# Nanobody design against the *Xenopus laevis* CLEC3A homolog

The site on this target is a chemical patchwork. Its loops expose aromatic and aliphatic side chains that reward a greasy partner, but lysines, an arginine and glutamates sit among them, and stretches of open backbone offer hydrogen bonds. A binder has to cover the greasy part without burying charge or leaving polar groups unsatisfied.

The target is the C-type lectin domain of the C-type lectin domain family 3 member A homolog from *Xenopus laevis*. No binding measurements stand behind this page: structures and outcomes alike are computed.

Target sequence: IHKKCYLSFEETKHFHEANEDCIAKGGTLAIPRDSEENNALRDYGKKSLHGSGEFWLGINDMVNEGKFVDVNGVAITYFNWERIPKGGKRKNCALLNQASQGKWVDEVCRSLKKYICE

The binder is a nanobody, numbered sequentially along the chain shown rather than by an antibody scheme.

Starting nanobody, the first reference: EVQLVESGGGLVQAGDSLRLSCTASGRTLNNHLVAWFRQAPGKEREFVSVILVGNDATDYADSVRGRFSISADSAKNTVYLQMNSLKPEDTAVYYCAVDTTYLVSGYTDPSKYDHWGQGTQVTVSS

Computed backbone of the complex, before any changes:
């Protein structure tokens, strides 16, 4: 209870808008840094967002295709992809997918998805 | 510095199975792409399979899909390629390669990988 605090939102937003909302609330889109954090985020999202939906992670490769960074532009070194992103598909933002038990999928950043702030 | 050592190659008959191992030293494979490529005489290196170690997402070349299986043991810093239903056209030197840049796209291109093993020979007789 002393590592991360999460706040979930049922309203769907584009990736950028979701992250801006989190920033306005003093945080960022959630960024799992290891498997323990990923599982905690998955479990929180399942309970708080009531089901098996997808929600934004604070992870993207919009600047350099294939080089995934967090929302502060820092390269990430933990991955939990459902499938290895191929690149070249304009799916530059990451979702946590409850249907795959918390694996990540890439998605078009302008898609409307629920989100969790940390 | 990362070093990769392949093992498990040999001479087998068509229909047989082999398991190749790729053990790394100097760097953990965890959270890196590790791929198997193969090269037959006079041919270019051909993508076989890839795994994102720790995450264990995988992909395969169409020519081996359903017959080969890639896996990893992060604790042993080792990636395996289980090759079932081997055919004479699988005859090649098999190389493992790692990308240490955390770049996940382009994994079927040999030029993406910055460290390579020395290879292990697999020969499949009819």
């Amino acid at each position: 209870i002393h590592k991360k605090c999460y706040l979930s939102f049922e309203e769907t937003k584009h990736f950028h808008e979701a992250n801006e909302d989190c920033i306005a609330k003093g945080g960022t889109l959630a960024i799992p840094r290891d498997s323990e954090e990923n599982n905690a985020l998955r479990d929180y999202g399942k309970k708080s967002l009531h089901g098996s939906g997808e929600f934004w992670l604070g992870i993207n490769d919009m600047v350099n295709e294939g080089k995934f960074v967090d929302v502060n532009g820092v390269a990430i070194t933990y991955f939990n992809w459902e499938r290895i992103p191929k690149g070249g598909k304009r799916k530059n933002c990451a979702l946590l997918n409850q249907a795959s038990q918390g694996k990540w999928v890439d998605e078009v950043c302008r898609s409307l998805k629920k989100y969790i702030c940390e | 510095e990362v070093q990769l050592v392949e093992s498990g190659g040999g001479l087998v008959q068509a229909g047989d199975s082999l398991r190749l191992s790729c053990t790394a030293s100097g760097r953990t494979l965890n959270n890196h792409l590790v791929a198997w490529f193969r090269q037959a005489p006079g041919k270019e290196r051909e993508f076989v399979s890839v795994i994102l170690v720790g995450n264990d997402a995988t992909d395969y070349a169409d020519s081996v899909r359903g017959r080969f299986s890639i896996s990893a043991d992060s604790a042993k810093n080792t990636v395996y390629l289980q090759m079932n239903s081997l055919k004479p056209e699988d005859t090649a030197v098999y190389y493992c390669a790692v990308d240490t840049t955390y770049l996940v796209s382009g994994y079927t291109d040999p030029s993406k990988y910055d460290h390579w093993g020395q290879g292990t020979q697999v020969t499949v007789s009819s």

In the starting model, CDR1 places Leu33 on target Ile84, while the side chain of Asn31 hydrogen-bonds to the backbone of Thr77. In CDR2, Leu52 covers Phe79 and Ile84, Asn55 meets Asn80 and Trp81, Ala57 touches Arg83 and Ile84, and Asp59 forms a salt bridge with Lys86. In CDR3, Tyr102 lies on Thr77 and Phe79, Leu103 on Gly66 and Lys67, and Tyr107 on Ile84 and Lys86. Val104 pairs backbone to backbone with Gly66 and nestles among Phe68, Phe79 and Pro85.

## Leu33Phe + Leu52Met

Against the target, the Leu33Phe + Leu52Met form is predicted to perform far worse than the reference, which stays unchanged. In the reference, Leu33 (CDR1) and Leu52 (CDR2) both rest on Ile84, and Leu52 also reaches Phe79. With the mutations, the model gives no reliable placement for either new side chain. Both replacements are still hydrophobic, so greasiness alone does not explain the loss, and the two changes cannot be separated.

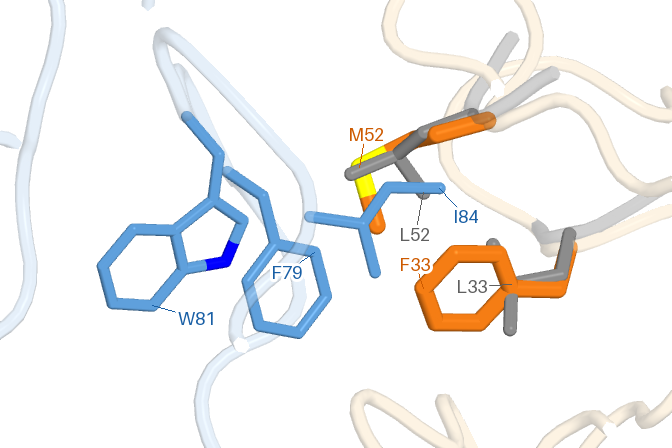
Leu33Phe and Leu52Met near target Phe79, Trp81 and Ile84, with old side chains in gray, new ones in orange and target residues in blue. Dashes in these pictures mark polar contacts in a single prediction; a bond that most other predictions lack is treated as absent in the text.

## Asn31Tyr

Modeling suggests that, upon Asn31Tyr, the binder gains affinity for the target; this design becomes the reference. The CDR1 asparagine hydrogen-bonds to the backbone of Thr77. Tyrosine gives up that bond and lies against Tyr78 and Phe79 instead. A likely reason is that an aromatic ring suits this aromatic stretch better than a small polar side chain.

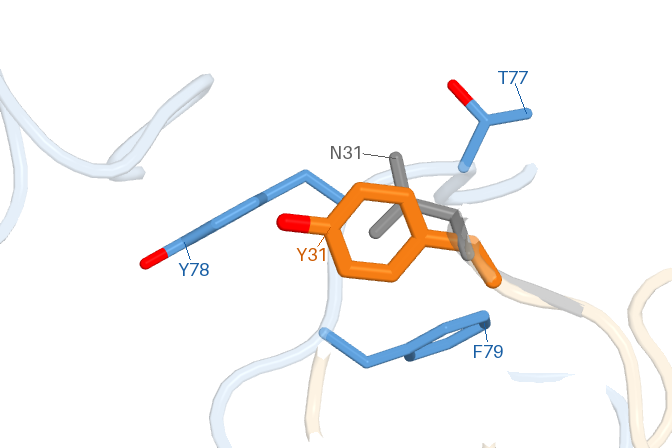
Asn31Tyr beside target Thr77, Tyr78 and Phe79.

## Leu103Asp + Gly106Tyr

Binding with Leu103Asp + Gly106Tyr is predicted to improve, and the pair is carried forward. Both positions are in CDR3. Leu103 rests on Gly66 and Lys67; Asp103 keeps only Lys67, where its negative charge plausibly suits the lysine. Position 106 has no lasting target contact before or after the change. The gain belongs to the pair, since neither mutation is isolated here.

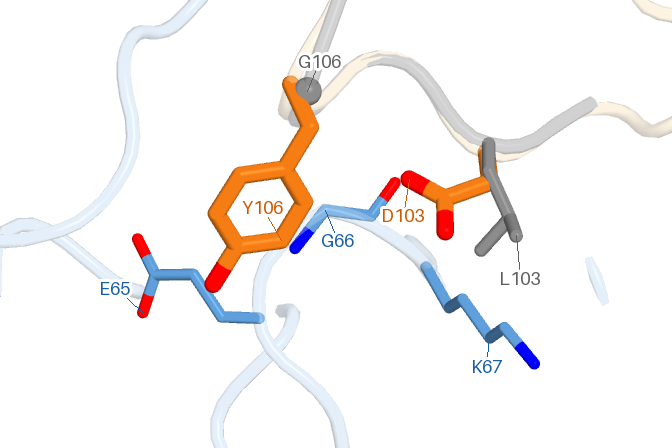
Leu103Asp and Gly106Tyr near target Glu65, Gly66 and Lys67.

## Tyr31Asn

Owing to Tyr31Asn, the complex is predicted to weaken, so Tyr31 stays in the reference. This mutation restores the original CDR1 residue in the newer CDR3 background. Asparagine recovers its hydrogen bond to the Thr77 backbone and still touches Thr77, but contact with Tyr78 and Phe79 disappears. Side-chain hydrogen bonds from Asn55 to the Asn80 backbone and from Ser105 to the Glu65 backbone are lost as well. The result agrees with the earlier exchange: at this position, aromatic contact seems worth more than the one polar bond.

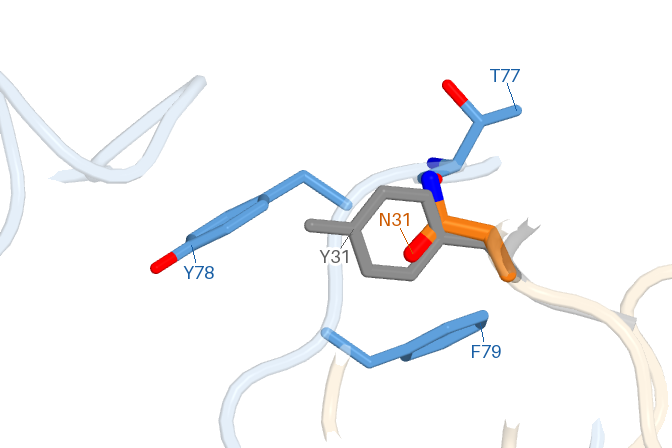
Tyr31Asn beside target Thr77, Tyr78 and Phe79.

## Val104Thr

Against the target, the Val104Thr form is predicted to perform far worse than the reference, which is kept. Val104, in CDR3, packs against Gly66, Phe68, Phe79 and Pro85. Threonine preserves the backbone pairing with Gly66 and adds a side-chain hydrogen bond to the Pro85 backbone, yet the packing is gone, as is Ser105's bond to the Glu65 backbone. Threonine is close to valine in size but more polar, which probably suits this greasy pocket poorly.

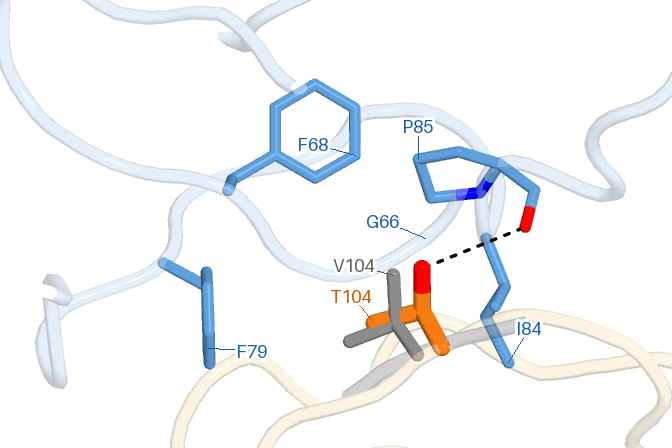
Val104Thr among target Gly66, Phe68, Phe79, Ile84 and Pro85.

## Asp103Gln + Tyr107Asp

Modeling suggests that, upon Asp103Gln + Tyr107Asp, the binder loses much of its affinity for the target; the reference does not change. Gln103 actually gains contacts, touching Gly66 as well as Lys67 and hydrogen-bonding to the Glu65 backbone. Asp107, by contrast, has no lasting contact where Tyr107 covered Ile84. Tyr106 shifts onto Ile84 and Lys86, while Tyr102 loses Phe79 and Val104 loses Gly66. The missing aromatic ring at 107 is a plausible cause, though the paired mutations leave this unproven.

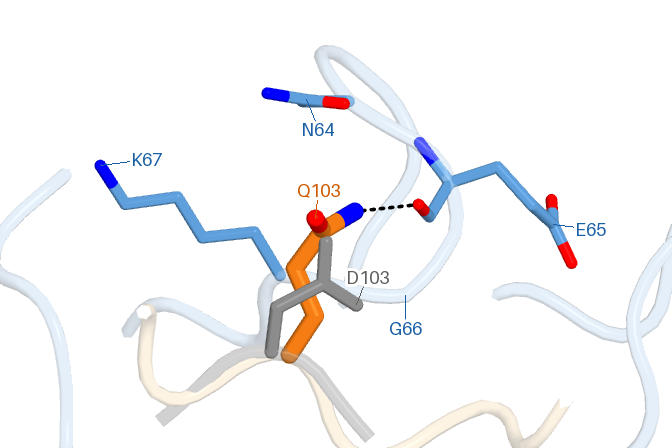
Asp103Gln near target Asn64, Glu65, Gly66 and Lys67.

## Asp103Phe

Binding with Asp103Phe is predicted to improve, and Phe103 enters the reference. Asp103 touches only Lys67, whereas the phenylalanine spreads over Gly66 and Lys67. Nearby, the Thr101 backbone now hydrogen-bonds to Lys67, and Tyr106 contacts and hydrogen-bonds to Glu65. In exchange, Val104 loses its touch on Gly66 and Ser105 its bond to the Glu65 backbone. The broad, flat ring probably covers this glycine-lysine surface better than a small charged group does.

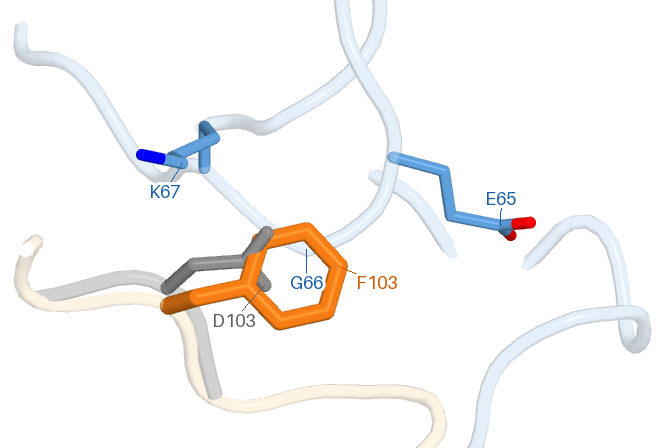
Asp103Phe near target Glu65, Gly66 and Lys67.

## Ala57Val + Thr108Tyr

Owing to Ala57Val + Thr108Tyr, the complex is predicted to stay about as strong as before, and the reference is retained. In CDR2, Val57 touches the same Arg83 and Ile84 as Ala57. In CDR3, Tyr108 only grazes Lys86, where Thr108 makes no lasting contact. Leu52 loses its contact with Ile84. The modest changes fit a neutral result, although opposing effects could also cancel.

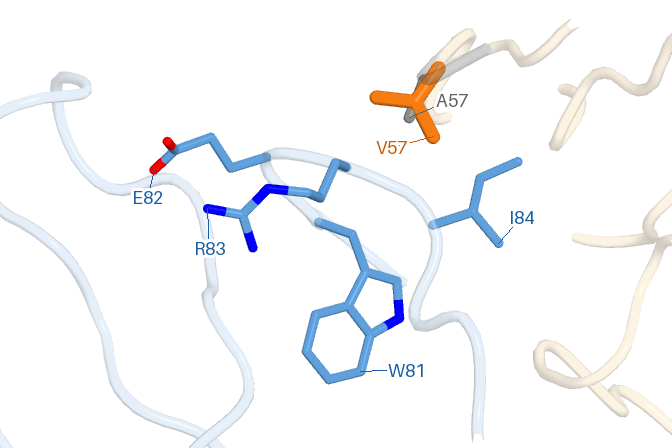
Ala57Val near target Trp81, Glu82, Arg83 and Ile84.

## Phe103Tyr + Tyr106Gly

Against the target, the Phe103Tyr + Tyr106Gly form is predicted to perform worse than the reference, which stays in place. Tyr103 still covers Gly66 and Lys67. Gly106 has no side chain to replace Tyr106, which touches Glu65 and Gly87 and hydrogen-bonds to Glu65 and to the Gly88 backbone. Thr101's backbone bond to Lys67 also goes. Losing the tyrosine at 106 is the likelier cause, but the pair does not prove it.

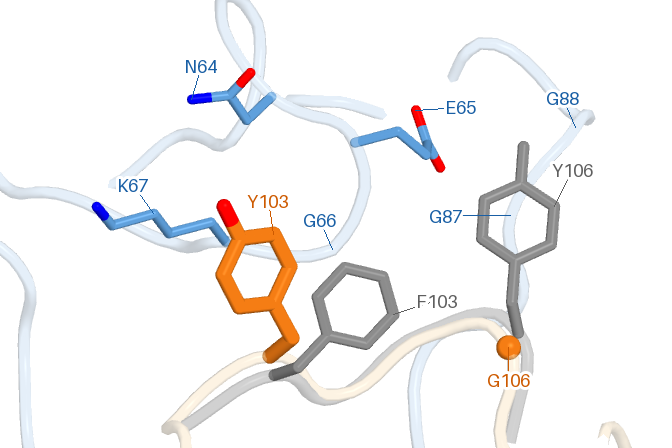
Phe103Tyr and Tyr106Gly near target Asn64, Glu65, Gly66, Lys67, Gly87 and Gly88.

## Ile51Val + Leu52Phe + Tyr102Arg

Modeling suggests that, upon Ile51Val + Leu52Phe + Tyr102Arg, the binder loses much of its affinity for the target, and the reference stands. The direct contacts look deceptively healthy: Phe52 still meets Phe79 and Ile84, Arg102 still meets Thr77 and Phe79, and Val51 grazes Ile84. The visible damage is at Asn55, which loses Phe79, Trp81 and its hydrogen bond to the Asn80 backbone. Placing a positive charge against Phe79 may also cost something, but the three mutations cannot be ranked.

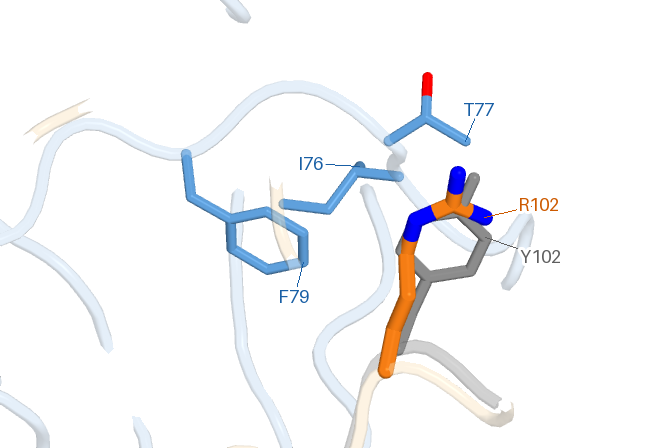
Tyr102Arg near target Ile76, Thr77 and Phe79.

## Leu33Thr + Thr101Lys + Ser105Asp

Binding with Leu33Thr + Thr101Lys + Ser105Asp is predicted to worsen greatly, so none of the three is kept. Thr33 loses Leu33's contact with Ile84, while Lys101 keeps the backbone hydrogen bond to Lys67. Ser105 hydrogen-bonds to the Pro85 backbone; Asp105 bonds to the Gly87 backbone instead and touches Gly66 and Lys86, but lies close to the like charges of Asp61 and Glu65. That repulsion and the lost greasy contact at 33 are both plausible causes, in unknown proportion.

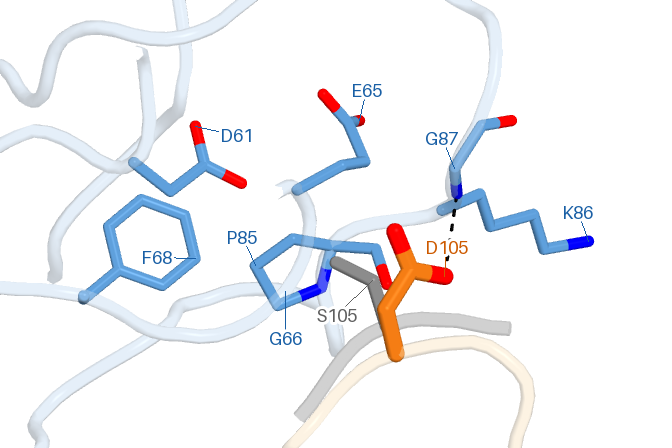
Ser105Asp near target Asp61, Glu65, Gly66, Phe68, Pro85, Lys86 and Gly87.

## Tyr31Val + Tyr106Ser

Owing to Tyr31Val + Tyr106Ser, the complex is predicted to weaken greatly, and both tyrosines remain. Val31 only brushes Thr77 and Phe79 and no longer reaches Tyr78. Ser106 grazes Lys86 but loses the contacts with Glu65 and Gly87 and the hydrogen bonds to Glu65 and the Gly88 backbone. Tyr102 also loses Phe79, and Thr101 its bond to Lys67. Both replacements are probably too small to fill a tyrosine's place, and their shares are unresolved.

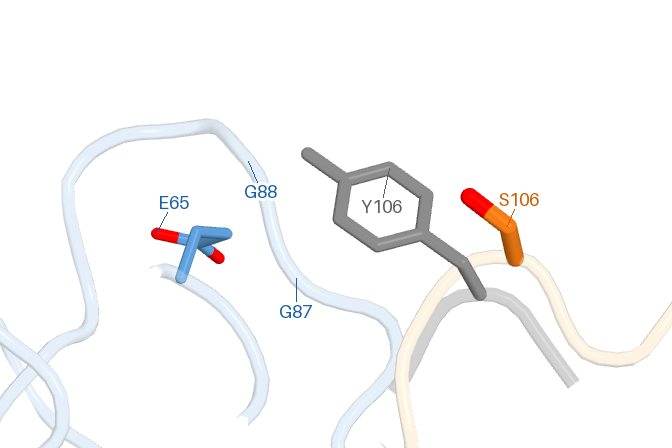
Tyr106Ser near target Glu65, Gly87 and Gly88.

## Leu52Phe + Asn55Asp + Tyr107Asp

Against the target, the Leu52Phe + Asn55Asp + Tyr107Asp form is predicted to perform far worse than the reference, which is unchanged. In the reference, Leu52 covers Phe79 and Ile84, Tyr107 covers Ile84 and Lys86, and Asn55 touches Phe79, Asn80 and Trp81 while hydrogen-bonding to the backbone of the latter two. None of the new side chains has a trustworthy position in the model, so its contacts cannot say which mutation does the harm.

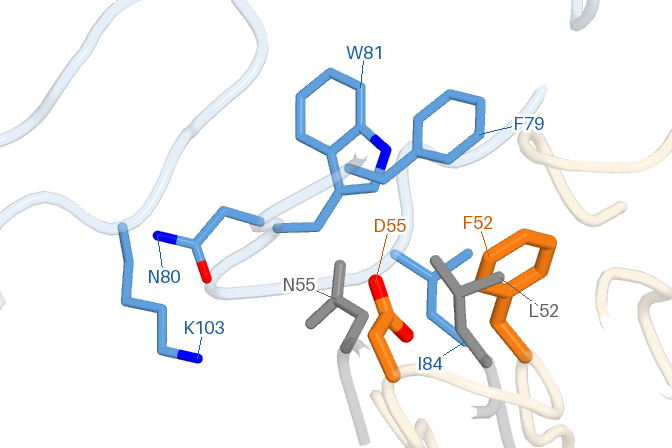
Leu52Phe and Asn55Asp near target Phe79, Asn80, Trp81, Ile84 and Lys103.

## His32Leu + Ala57Val + Asp99Asn

Modeling suggests that, upon His32Leu + Ala57Val + Asp99Asn, the binder gains affinity for the target, and all three mutations join the reference. Val57 touches Arg83 and Ile84, just as Ala57 does. Positions 32 in CDR1 and 99 in CDR3 have no lasting target contact in either form. The listed contacts therefore do not explain the gain, and no single mutation can claim it.

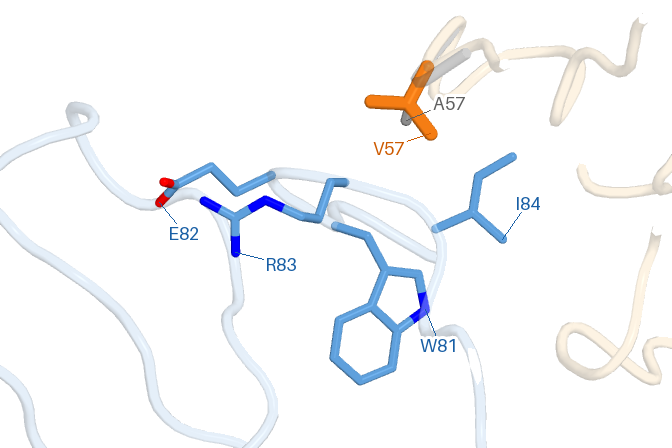
Ala57Val near target Trp81, Glu82, Arg83 and Ile84.

## Ser105Thr

Binding with Ser105Thr is predicted to hold at about the same level, and Ser105 is retained. Serine's hydrogen bond to the Pro85 backbone gives way to contacts with Gly66, Pro85, Lys86 and Gly87. Elsewhere, Leu52 loses Ile84, Asn55 its bond to the Asn80 backbone, and Tyr106 its backbone pairing with Lys86. The new contacts may simply offset these losses.

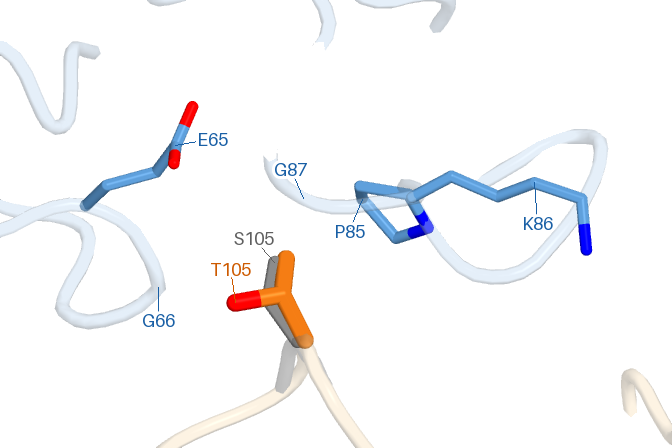
Ser105Thr near target Glu65, Gly66, Pro85, Lys86 and Gly87.

## The best design

The overall best is the reference with His32Leu + Ala57Val + Asp99Asn, which also carries Tyr31, Phe103 and Tyr106. It is predicted to bind far better than the starting nanobody.

Final nanobody: EVQLVESGGGLVQAGDSLRLSCTASGRTLNYLLVAWFRQAPGKEREFVSVILVGNDVTDYADSVRGRFSISADSAKNTVYLQMNSLKPEDTAVYYCAVNTTYFVSYYTDPSKYDHWGQGTQVTVSS

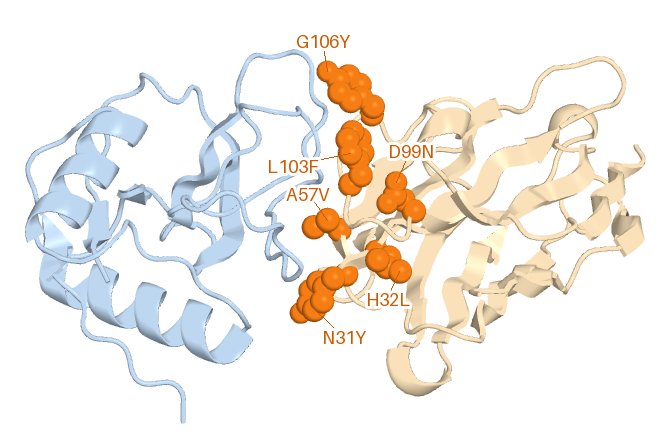
The whole final complex, with the target in pale blue, the binder in pale orange and side chains that differ from the start as orange spheres.

## What this target wants from a binder

The predictions favor an aromatic and aliphatic core with polar contacts around it. The clearest lessons come from mutations tested alone. Position 31 favors tyrosine over asparagine beside Tyr78 and Phe79. Position 104 favors valine over threonine among Phe68, Phe79 and Pro85. Position 103 favors phenylalanine over aspartate on Gly66 and Lys67. Position 105 accepts serine or threonine about equally.

Other lessons are softer because mutations came together. Tyrosine looks valuable at 106, near Glu65 and Gly87, and at 107, over Ile84 and Lys86; designs that replace either one all fare worse. Leucine at 33 and 52, asparagine at 55 and tyrosine at 102 are also best left alone on present evidence. Valine at 57 is tolerated, and Asp59, which keeps its salt bridge with Lys86, is untested.

What to avoid, on these predictions, is polarity in the greasy pocket around 104, small side chains in place of the tyrosines at 31 and 106, and, more tentatively, acidic residues at 105 and 107. A new hydrogen bond does not reliably repay lost packing, and preserved contacts do not guarantee preserved binding.